The target was the bacterial regulatory protein TetR, with this sequence: MDIVTAEFLAYGYEGANIARVARTAGVSPKTIYARYATKDELLLAVVVHLTEASHEGLAQELTDGSISPEQGLTTFALTTAYHWTSEREFGLYRLVITEAGRFPHLVTLYRESTDAFREVVTAYLTDQVARRVLVIKDVSTAVQLFVSVTTGQIRERMLLGERPSSSEIEAQVKEGVRMFLAWCKNE

The starting binder was a nanobody of 121 residues: QVQLQESGGGLVQPGGSLRLSCAASGRTDDRFFLSWFRQAPGKEREFVATALWGFDYAFYADSVQGRFTVSRDNAKNTVYLQMNSLKPEDTAVYYCAISKRGYRKSSADYWGQGTQVTVSS

Modelled complex:
Amino acid sequence: MDIVTAEFLAYGYEGANIARVARTAGVSPKTIYARYATKDELLLAVVVHLTEASHEGLAQELTDGSISPEQGLTTFALTTAYHWTSEREFGLYRLVITEAGRFPHLVTLYRESTDAFREVVTAYLTDQVARRVLVIKDVSTAVQLFVSVTTGQIRERMLLGERPSSSEIEAQVKEGVRMFLAWCKNE
Amino acid sequence: QVQLQESGGGLVQPGGSLRLSCAASGRTDDRFFLSWFRQAPGKEREFVATALWGFDYAFYADSVQGRFTVSRDNAKNTVYLQMNSLKPEDTAVYYCAISKRGYRKSSADYWGQGTQVTVSS
């Protein structure tokens, strides 16, 4: 699976060469296709594998109540940005985006793999509203805005071939969190 | 496999300073939380501070805010805890921990053996 994954991440669906994979793995192409009848099924298996691995690496905690919302949200957004800007995670994201028009079910799989992240933020913001620490009318909208203002630009820049430094990511996340919290106060 | 080694503990007078070190060996490039905890006699291990790998961002328990500072040397794979204005209630065994998932003690994947800090009144 690792050799197949590297092939699809490097070359995409069209450029991936299953004969090259077979040679690298020391098996025949028949051996690969005995498990996955088509190149399409192989791509799906790669995306399933990558989304499962993505779950294992994602931060799953936001608060113990001893830190401020600003600290908690900043910590979460920084760890998320680090996770999503890793070579493997960004490769998965780019593969899904590139192939989405041809394979729309890849988008469904990717969304499902990121739901856990959104659920952590949702639970946190819901709890902060219940404790009257934050004022938010619609938690679902707030989660979307939070993601957009903290990490959205970073992923866009990477799709355009940029590689933001850790200090650039940190500055963007801190400003995004400040903006988000100001929005909560004026809602 | 990751191993953590704390050092720098000792005996100090109130108002004094110490710097603790936590040296990590093994692979730590996919660990985000580098945390310090402490355990006083008869008490549970409590959070002190967290530093995020790959960023300069850190945060602290209220009881140490403004007195303790976390820093790191990426080349040495080492995290430091600078403890200033020490108080008798800071007396504890200090542990470092690494985690992918969070900064709570329940989230820690690896722990060091601990180093004793004693602040005599």
């Amino acid at each position: 699976m690792d050799i197949v994954t590297a092939e699809f991440l490097a070359y995409g669906y069209e450029g991936a060469n299953i004969a090259r994979v077979a040679r690298t793995a020391g098996v025949s192409p028949k051996t690969i296709y005995a498990r996955y009848a088509t190149k399409d099924e192989l791509l799906l298996a790669v995306v399933v594998h990558l989304t499962e691995a993505s779950h294992e690496g994602l931060a799953q905690e936001l608060t113990d109540g001893s830190i401020s919302p600003e600290q908690g949200l900043t910590t979460f957004a920084l760890t998320t940005a680090y996770h999503w800007t890793s070579e493997r995670e960004f490769g998965l994201y780019r593969l899904v985006i590139t192939e989405a028009g041809r394979f729309p079910h890849l988008v469904t799989l990717y969304r499902e793999s990121t739901d856990a992240f959104r659920e952590v933020v949702t639970a946190y913001l819901t709890d902060q509203v219940a404790r009257r620490v934050l004022v938010i009318k619609d938690v679902s909208t707030a989660v979307q805005l939070f993601v957009s203002v903290t990490t959205g630009q970073i992923r866009e820049r990477m799709l355009l071939g940029e590689r933001p430094s850790s200090s650039e990511i940190e500055a963007q996340v801190k400003e995004g969190v400040r903006m988000f919290l100001a929005w909560c106060k004026n809602e | 496999q990751v191993q953590l080694q704390e050092s720098g503990g000792g005996l100090v007078q109130p108002g004094g300073s110490l710097r603790l070190s936590c040296a990590a060996s093994g692979r730590t490039d996919d660990r985000f939380f580098l945390s310090w905890f402490r355990q006083a006699p008869g008490k549970e291990r409590e959070f002190v501070a967290t530093a995020l790998w790959g960023f300069d961002y850190a945060f602290y328990a209220d009881s140490v805010q403004g007195r303790f500072t976390v820093s790191r040397d990426n080349a040495k794979n080492t995290v430091y805890l600078q403890m200033n204005s020490l108080k008798p209630e800071d007396t504890a065994v200090y542990y470092c921990a690494i985690s992918k998932r969070g900064y709570r003690k329940s989230s820690a994947d690896y722990w060091g053996q601990g180093t004793q800090v004693t602040v005599s009144s």

The site considered here comprised helical stretches of the target within Ser54–Tyr82 and Ser166–Lys174, together with loop residues Ser66 and Ile67. Numbering runs sequentially along each chain rather than following an antibody scheme. All structures and binding outcomes came from computational prediction, not measurement.

The first variant carried Phe55→Met in the binder's CDR2. The starting design had no reliable placement on the target, so Phe55 had no assignable contacts. Under this mutation, predicted affinity went down. The flexible methionine left the placement uncertain, and the starting design was kept.

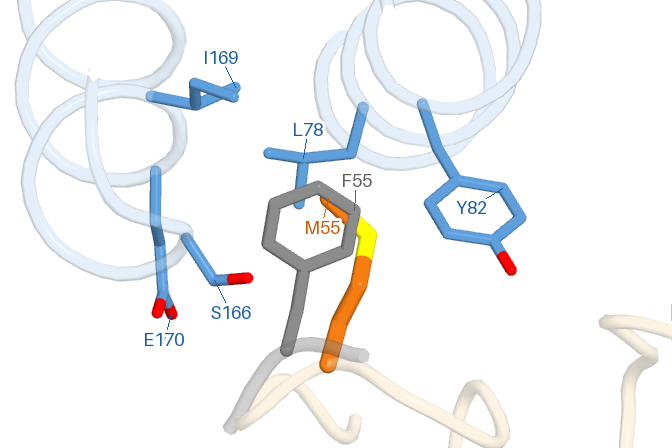
Phe55→Met is shown with target Leu78, Tyr82, Ile169 and Glu170, the old side chain in gray, the new in orange and target residues in blue. These views use one predicted model apiece and draw its polar contacts as dashes; the description keeps to bonds found in a majority of the models.

Phe55→Thr, a small polar replacement, was modeled next and appeared to impair binding. Again no dependable complex emerged. Both results might reflect a preference for an aromatic ring here.

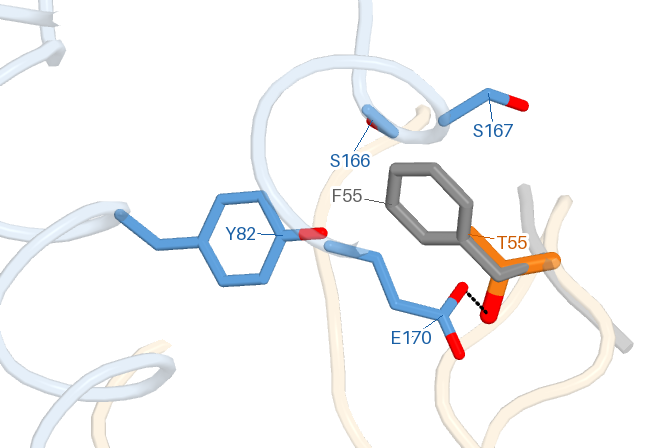
Phe55→Thr is shown with target Tyr82, Ser166 and Glu170, the old binder laid onto the new pose.

Leu52→Val shortened another CDR2 residue whose partners were unknown. This binder was predicted to underperform the starting design. Its position on the target remained unresolved, so no contact could explain the decline.

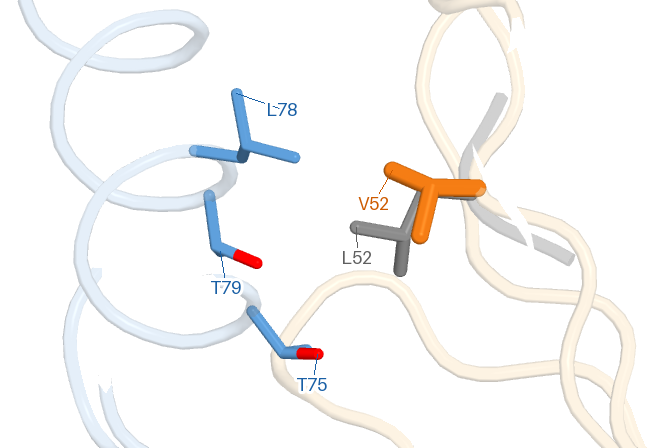
Leu52→Val is shown with target Thr75, Leu78 and Thr79.

Leu52→Glu put a negative charge at the same position. Predicted affinity fell, still without a trustworthy placement. Full-sized hydrophobic bulk may have mattered here, and leucine stayed.

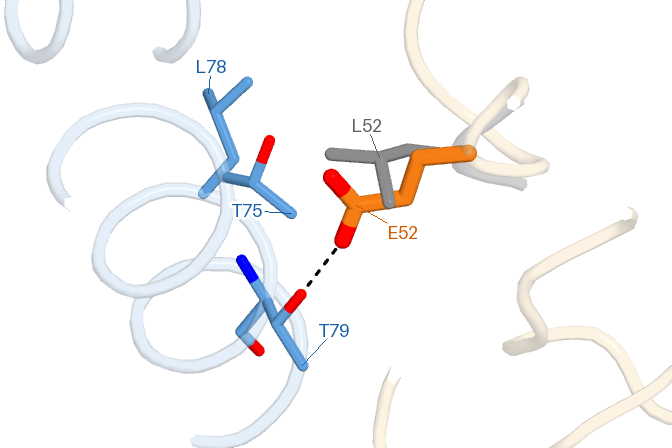
Leu52→Glu is shown with target Thr75, Leu78 and Thr79.

Arg104→Lys and Lys105→Ala together altered two CDR3 residues that had no established contacts. In the model they enhanced binding, giving the best design so far. The nanobody now adopted a credible pose, with Lys104 against target Asp64 and Ala105 making no consistent contact. Lysine plausibly suited that acidic neighbor, but arginine is also positive, and neither mutation could be credited separately.

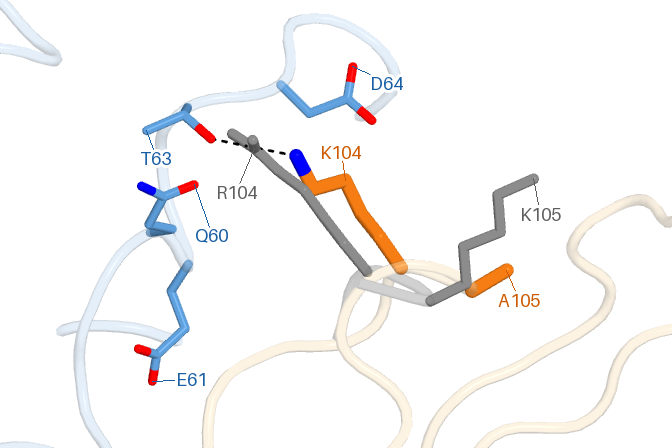
Arg104→Lys and Lys105→Ala are shown with target Gln60, Glu61, Thr63 and Asp64.

With both retained, the next variant added Phe33→His in CDR1 and Leu52→Ala. Phe33 had rested on target Thr75 and Thr79, and Leu52 on those threonines and Leu78. This binder was predicted to fall far short of the best design so far, and its placement became uncertain. A more polar ring and a shorter side chain probably left this face of the helix poorly covered, although the loss could not be divided between them.

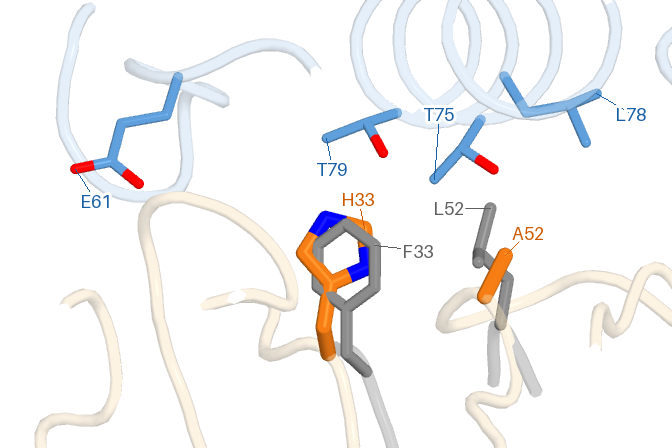
Phe33→His and Leu52→Ala are shown with target Glu61, Thr75, Leu78 and Thr79.

Arg31→Phe replaced a CDR1 residue that lay against target Tyr82. Under this mutation, predicted affinity rose, and it was carried forward. Phe31 itself made no persistent contact. Instead, the binder's neighboring Phe32 settled onto target Leu78, Thr79 and Tyr82, while Phe33 gave up Thr79. The benefit therefore seemed indirect, arising from a loop rearrangement that brought an existing ring onto the helix.

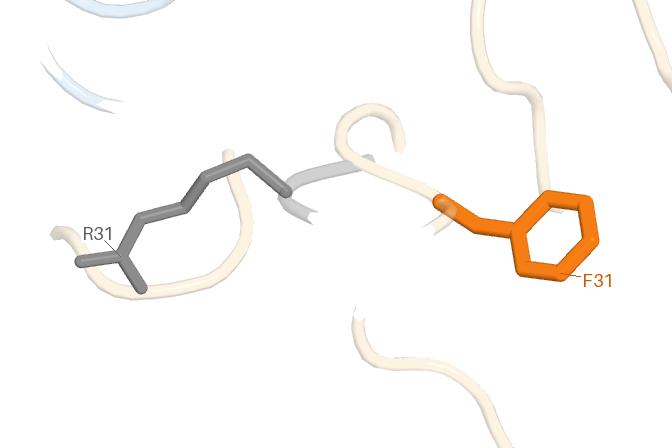
Arg31→Phe is shown with the old binder laid onto the new pose and no target residue near enough to draw.

The next variant combined Tyr57→Arg in CDR2 with Ser107→Asp in CDR3. Tyr57 had packed against target Thr74, Leu78 and Lys174, with a backbone hydrogen bond to Glu170, and Ser107 had hydrogen-bonded to target Glu61. The pair severely impaired modeled binding, leaving no reliable pose. Arginine near Lys174 and aspartate near Glu61 could each have caused repulsion, and the tyrosine ring was also gone.

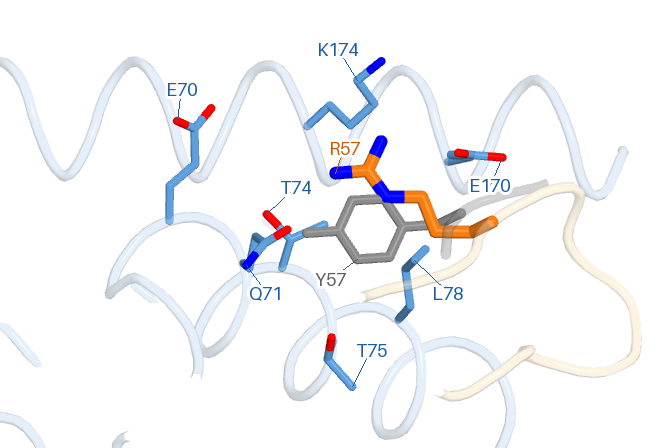
Tyr57→Arg is shown with target Thr74, Leu78, Glu170 and Lys174.

Asp29→Tyr in CDR1 was then paired with Tyr57→Lys. Asp29 had formed a backbone hydrogen bond to target Tyr82, while Tyr57 held the contacts just described. This binder was predicted to underperform the best design so far by a wide margin, and it could not be placed with confidence. Loss of the ring at 57 was again a possible cause, but the mutation at 29 may have contributed.

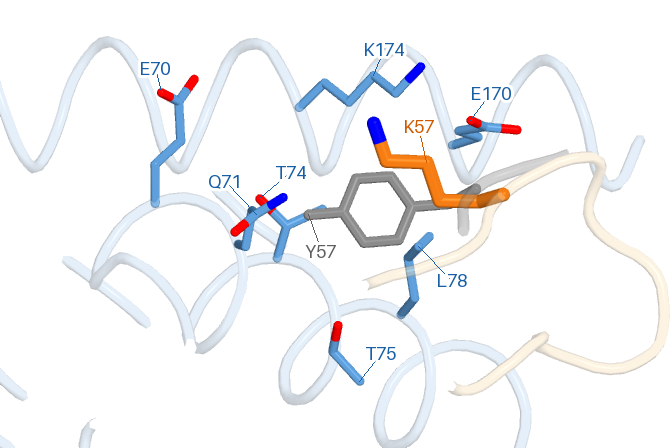
Tyr57→Lys is shown with target Thr74, Leu78, Glu170 and Lys174.

Tyr57→Leu, made alone, put an uncharged side chain in place of the ring beside target Thr74, Leu78 and Lys174. Predicted affinity dropped sharply, and the pose was again unresolved. An added charge was thus unnecessary for a large loss. All three replacements lacked tyrosine's broad ring and hydroxyl, suggesting that the site needed more than hydrophobicity.

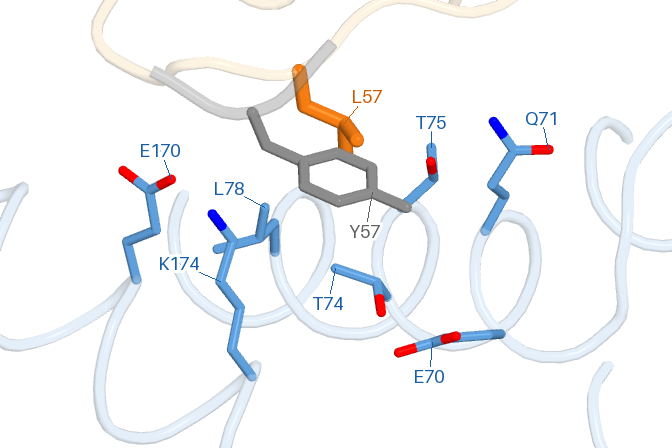
Tyr57→Leu is shown with target Thr74, Leu78, Glu170 and Lys174.

Phe59→Tyr in CDR2 was modeled together with Ser107→Tyr. Phe59 had touched target Ile67, Gln71 and Thr75, and Ser107 had bonded to Glu61. The combination appeared to weaken binding. Tyr59 kept the same partners, while Tyr107 leaned on target Gln60 and Glu61 without the hydrogen bond. In the binder's CDR1, Asp29 lost its bond to Tyr82, Phe32 left Leu78, and Phe33 left Ala59. The added bulk may have shifted the nanobody, though either mutation could have been responsible.

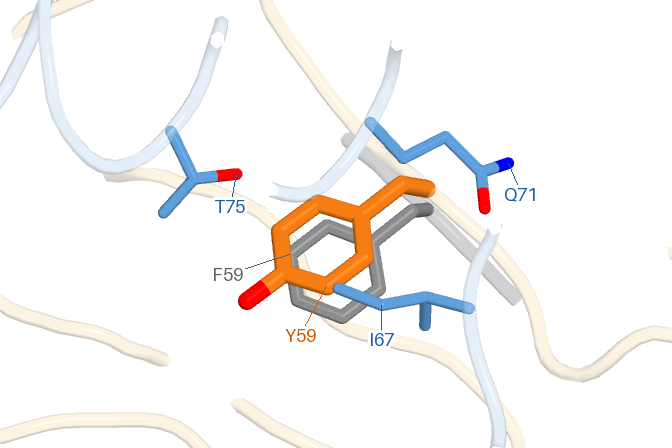
Phe59→Tyr is shown with target Ile67, Gln71 and Thr75.

Asp56→Ser changed a CDR2 residue that made a backbone hydrogen bond to target Glu170, its own negative charge lying close to that glutamate. This binder was predicted to outbind the best design so far and took its place. Ser56 preserved the backbone bond and added a side-chain hydrogen bond to Glu170, apparently exchanging repulsion for attraction. Elsewhere, binder Phe33 moved from target Ala59 to Leu58, Phe55 left Tyr82, and Arg101 lost a backbone bond to Gln60.

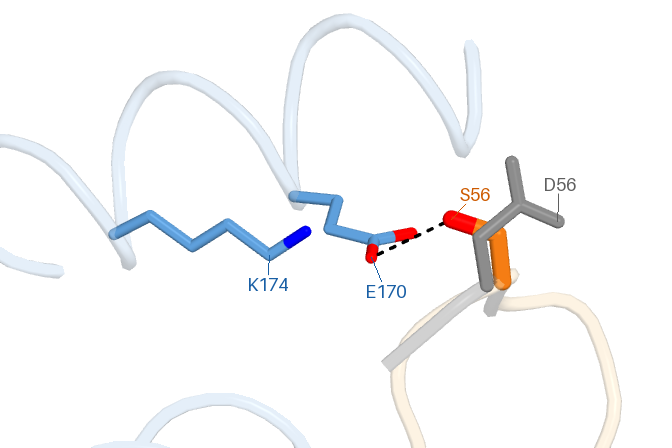
Asp56→Ser is shown with target Glu170 and Lys174.

On this background Phe59→Tyr was made alone, adding a hydroxyl to the ring that met target Ile67, Gln71 and Thr75. Predicted affinity declined. Tyrosine touched the same residues, so the contacts did not explain the result. The hydroxyl may have been costly to bury without a bonding partner.

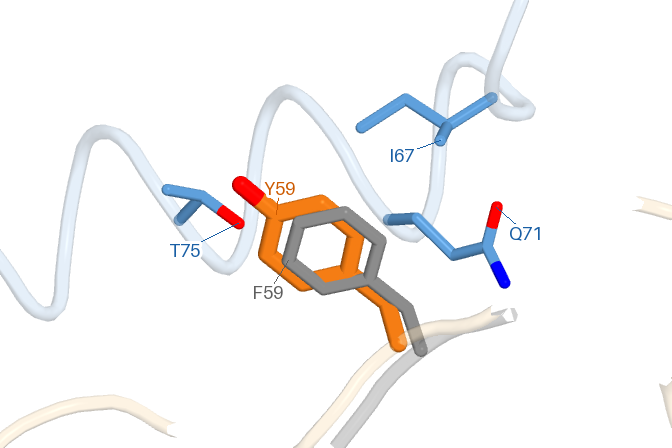
Phe59→Tyr is shown with target Ile67, Gln71 and Thr75.

Tyr103→Ser removed a CDR3 ring that had packed against target Glu61 and Ile67. Tyr103 had also hydrogen-bonded to Ser66 and the backbone of Glu61, and its own backbone bonded to Glu61. In the model, the mutation greatly impaired binding. Serine still bonded to Glu61 but reached neither Ser66 nor Ile67, while binder Phe33 left Leu58 and Phe55 regained Tyr82. A hydroxyl alone seemed insufficient without the ring that spanned this loop.

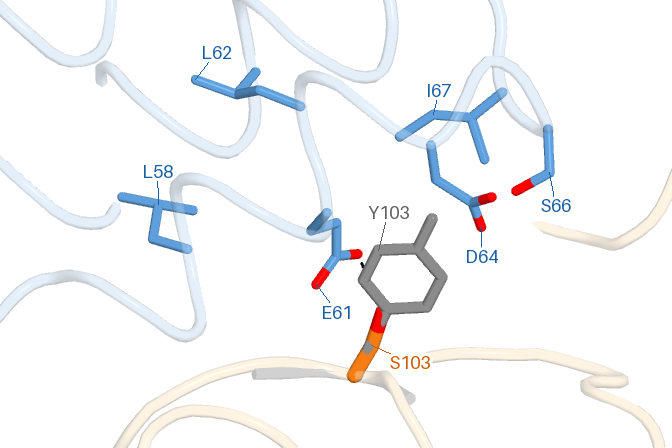
Tyr103→Ser is shown with target Glu61, Ser66 and Ile67.

Tyr57→Leu was then made with Ser56 in place, where Tyr57 packed against target Thr74, Leu78, Glu170 and Lys174. This binder was predicted to rank far below the best design so far. Leucine retained Thr74, Leu78 and the backbone bond to Glu170, but lost the packing against Glu170 and Lys174. Tyrosine's likely advantage was its reach, which bridged two target helices.

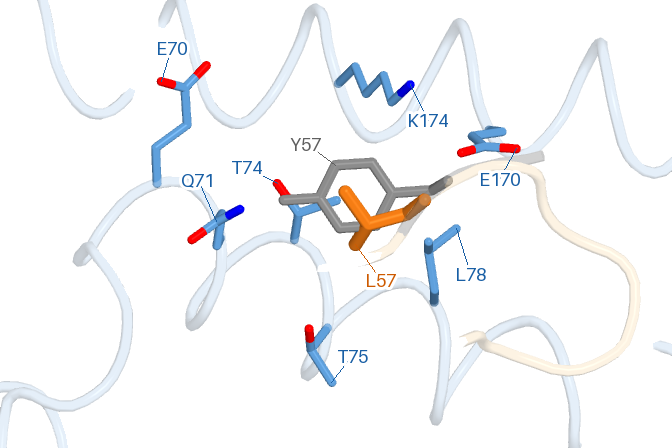
Tyr57→Leu is shown with target Thr74, Leu78, Glu170 and Lys174.

The best design overall carried Arg31→Phe, Asp56→Ser, Arg104→Lys and Lys105→Ala. It was predicted to bind far better than the start, although its interface was modeled with only moderate confidence.

Its sequence was: QVQLQESGGGLVQPGGSLRLSCAASGRTDDFFFLSWFRQAPGKEREFVATALWGFSYAFYADSVQGRFTVSRDNAKNTVYLQMNSLKPEDTAVYYCAISKRGYKASSADYWGQGTQVTVSS

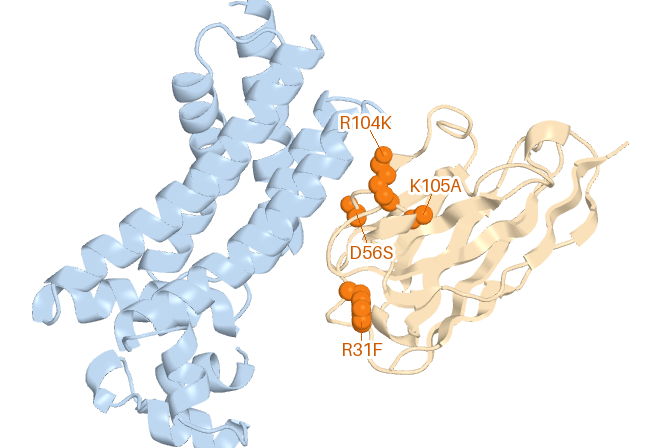
The final complex is shown with the target in pale blue, the binder in pale orange and side chains differing from the start as orange spheres.

The predictions favored aromatic and hydrophobic coverage of the target surface around Thr75, Leu78 and Tyr82, supplied by binder Phe32, Phe33, Leu52, Trp53, Phe55 and Phe59. Phe32 and Trp53 were never varied, and Phe31 seemed to help indirectly. The strongest single-mutation evidence supported tyrosine at 57, bridging target Thr74 and Leu78 to Glu170 and Lys174, and tyrosine at 103, spanning target Glu61, Ser66 and Ile67.

The target's acidic residues appeared to suit neutral hydrogen-bond donors or positive partners. Binder Ser56 bonded to Glu170 and Ser107 to Glu61, while Lys104 formed a salt bridge with Asp64, though only Ser56 was tested alone. The predictions argued against a negative charge beside Glu170, nonaromatic replacements at binder positions 55, 57 and 103, a smaller or charged residue at 52, and an added hydroxyl at 59.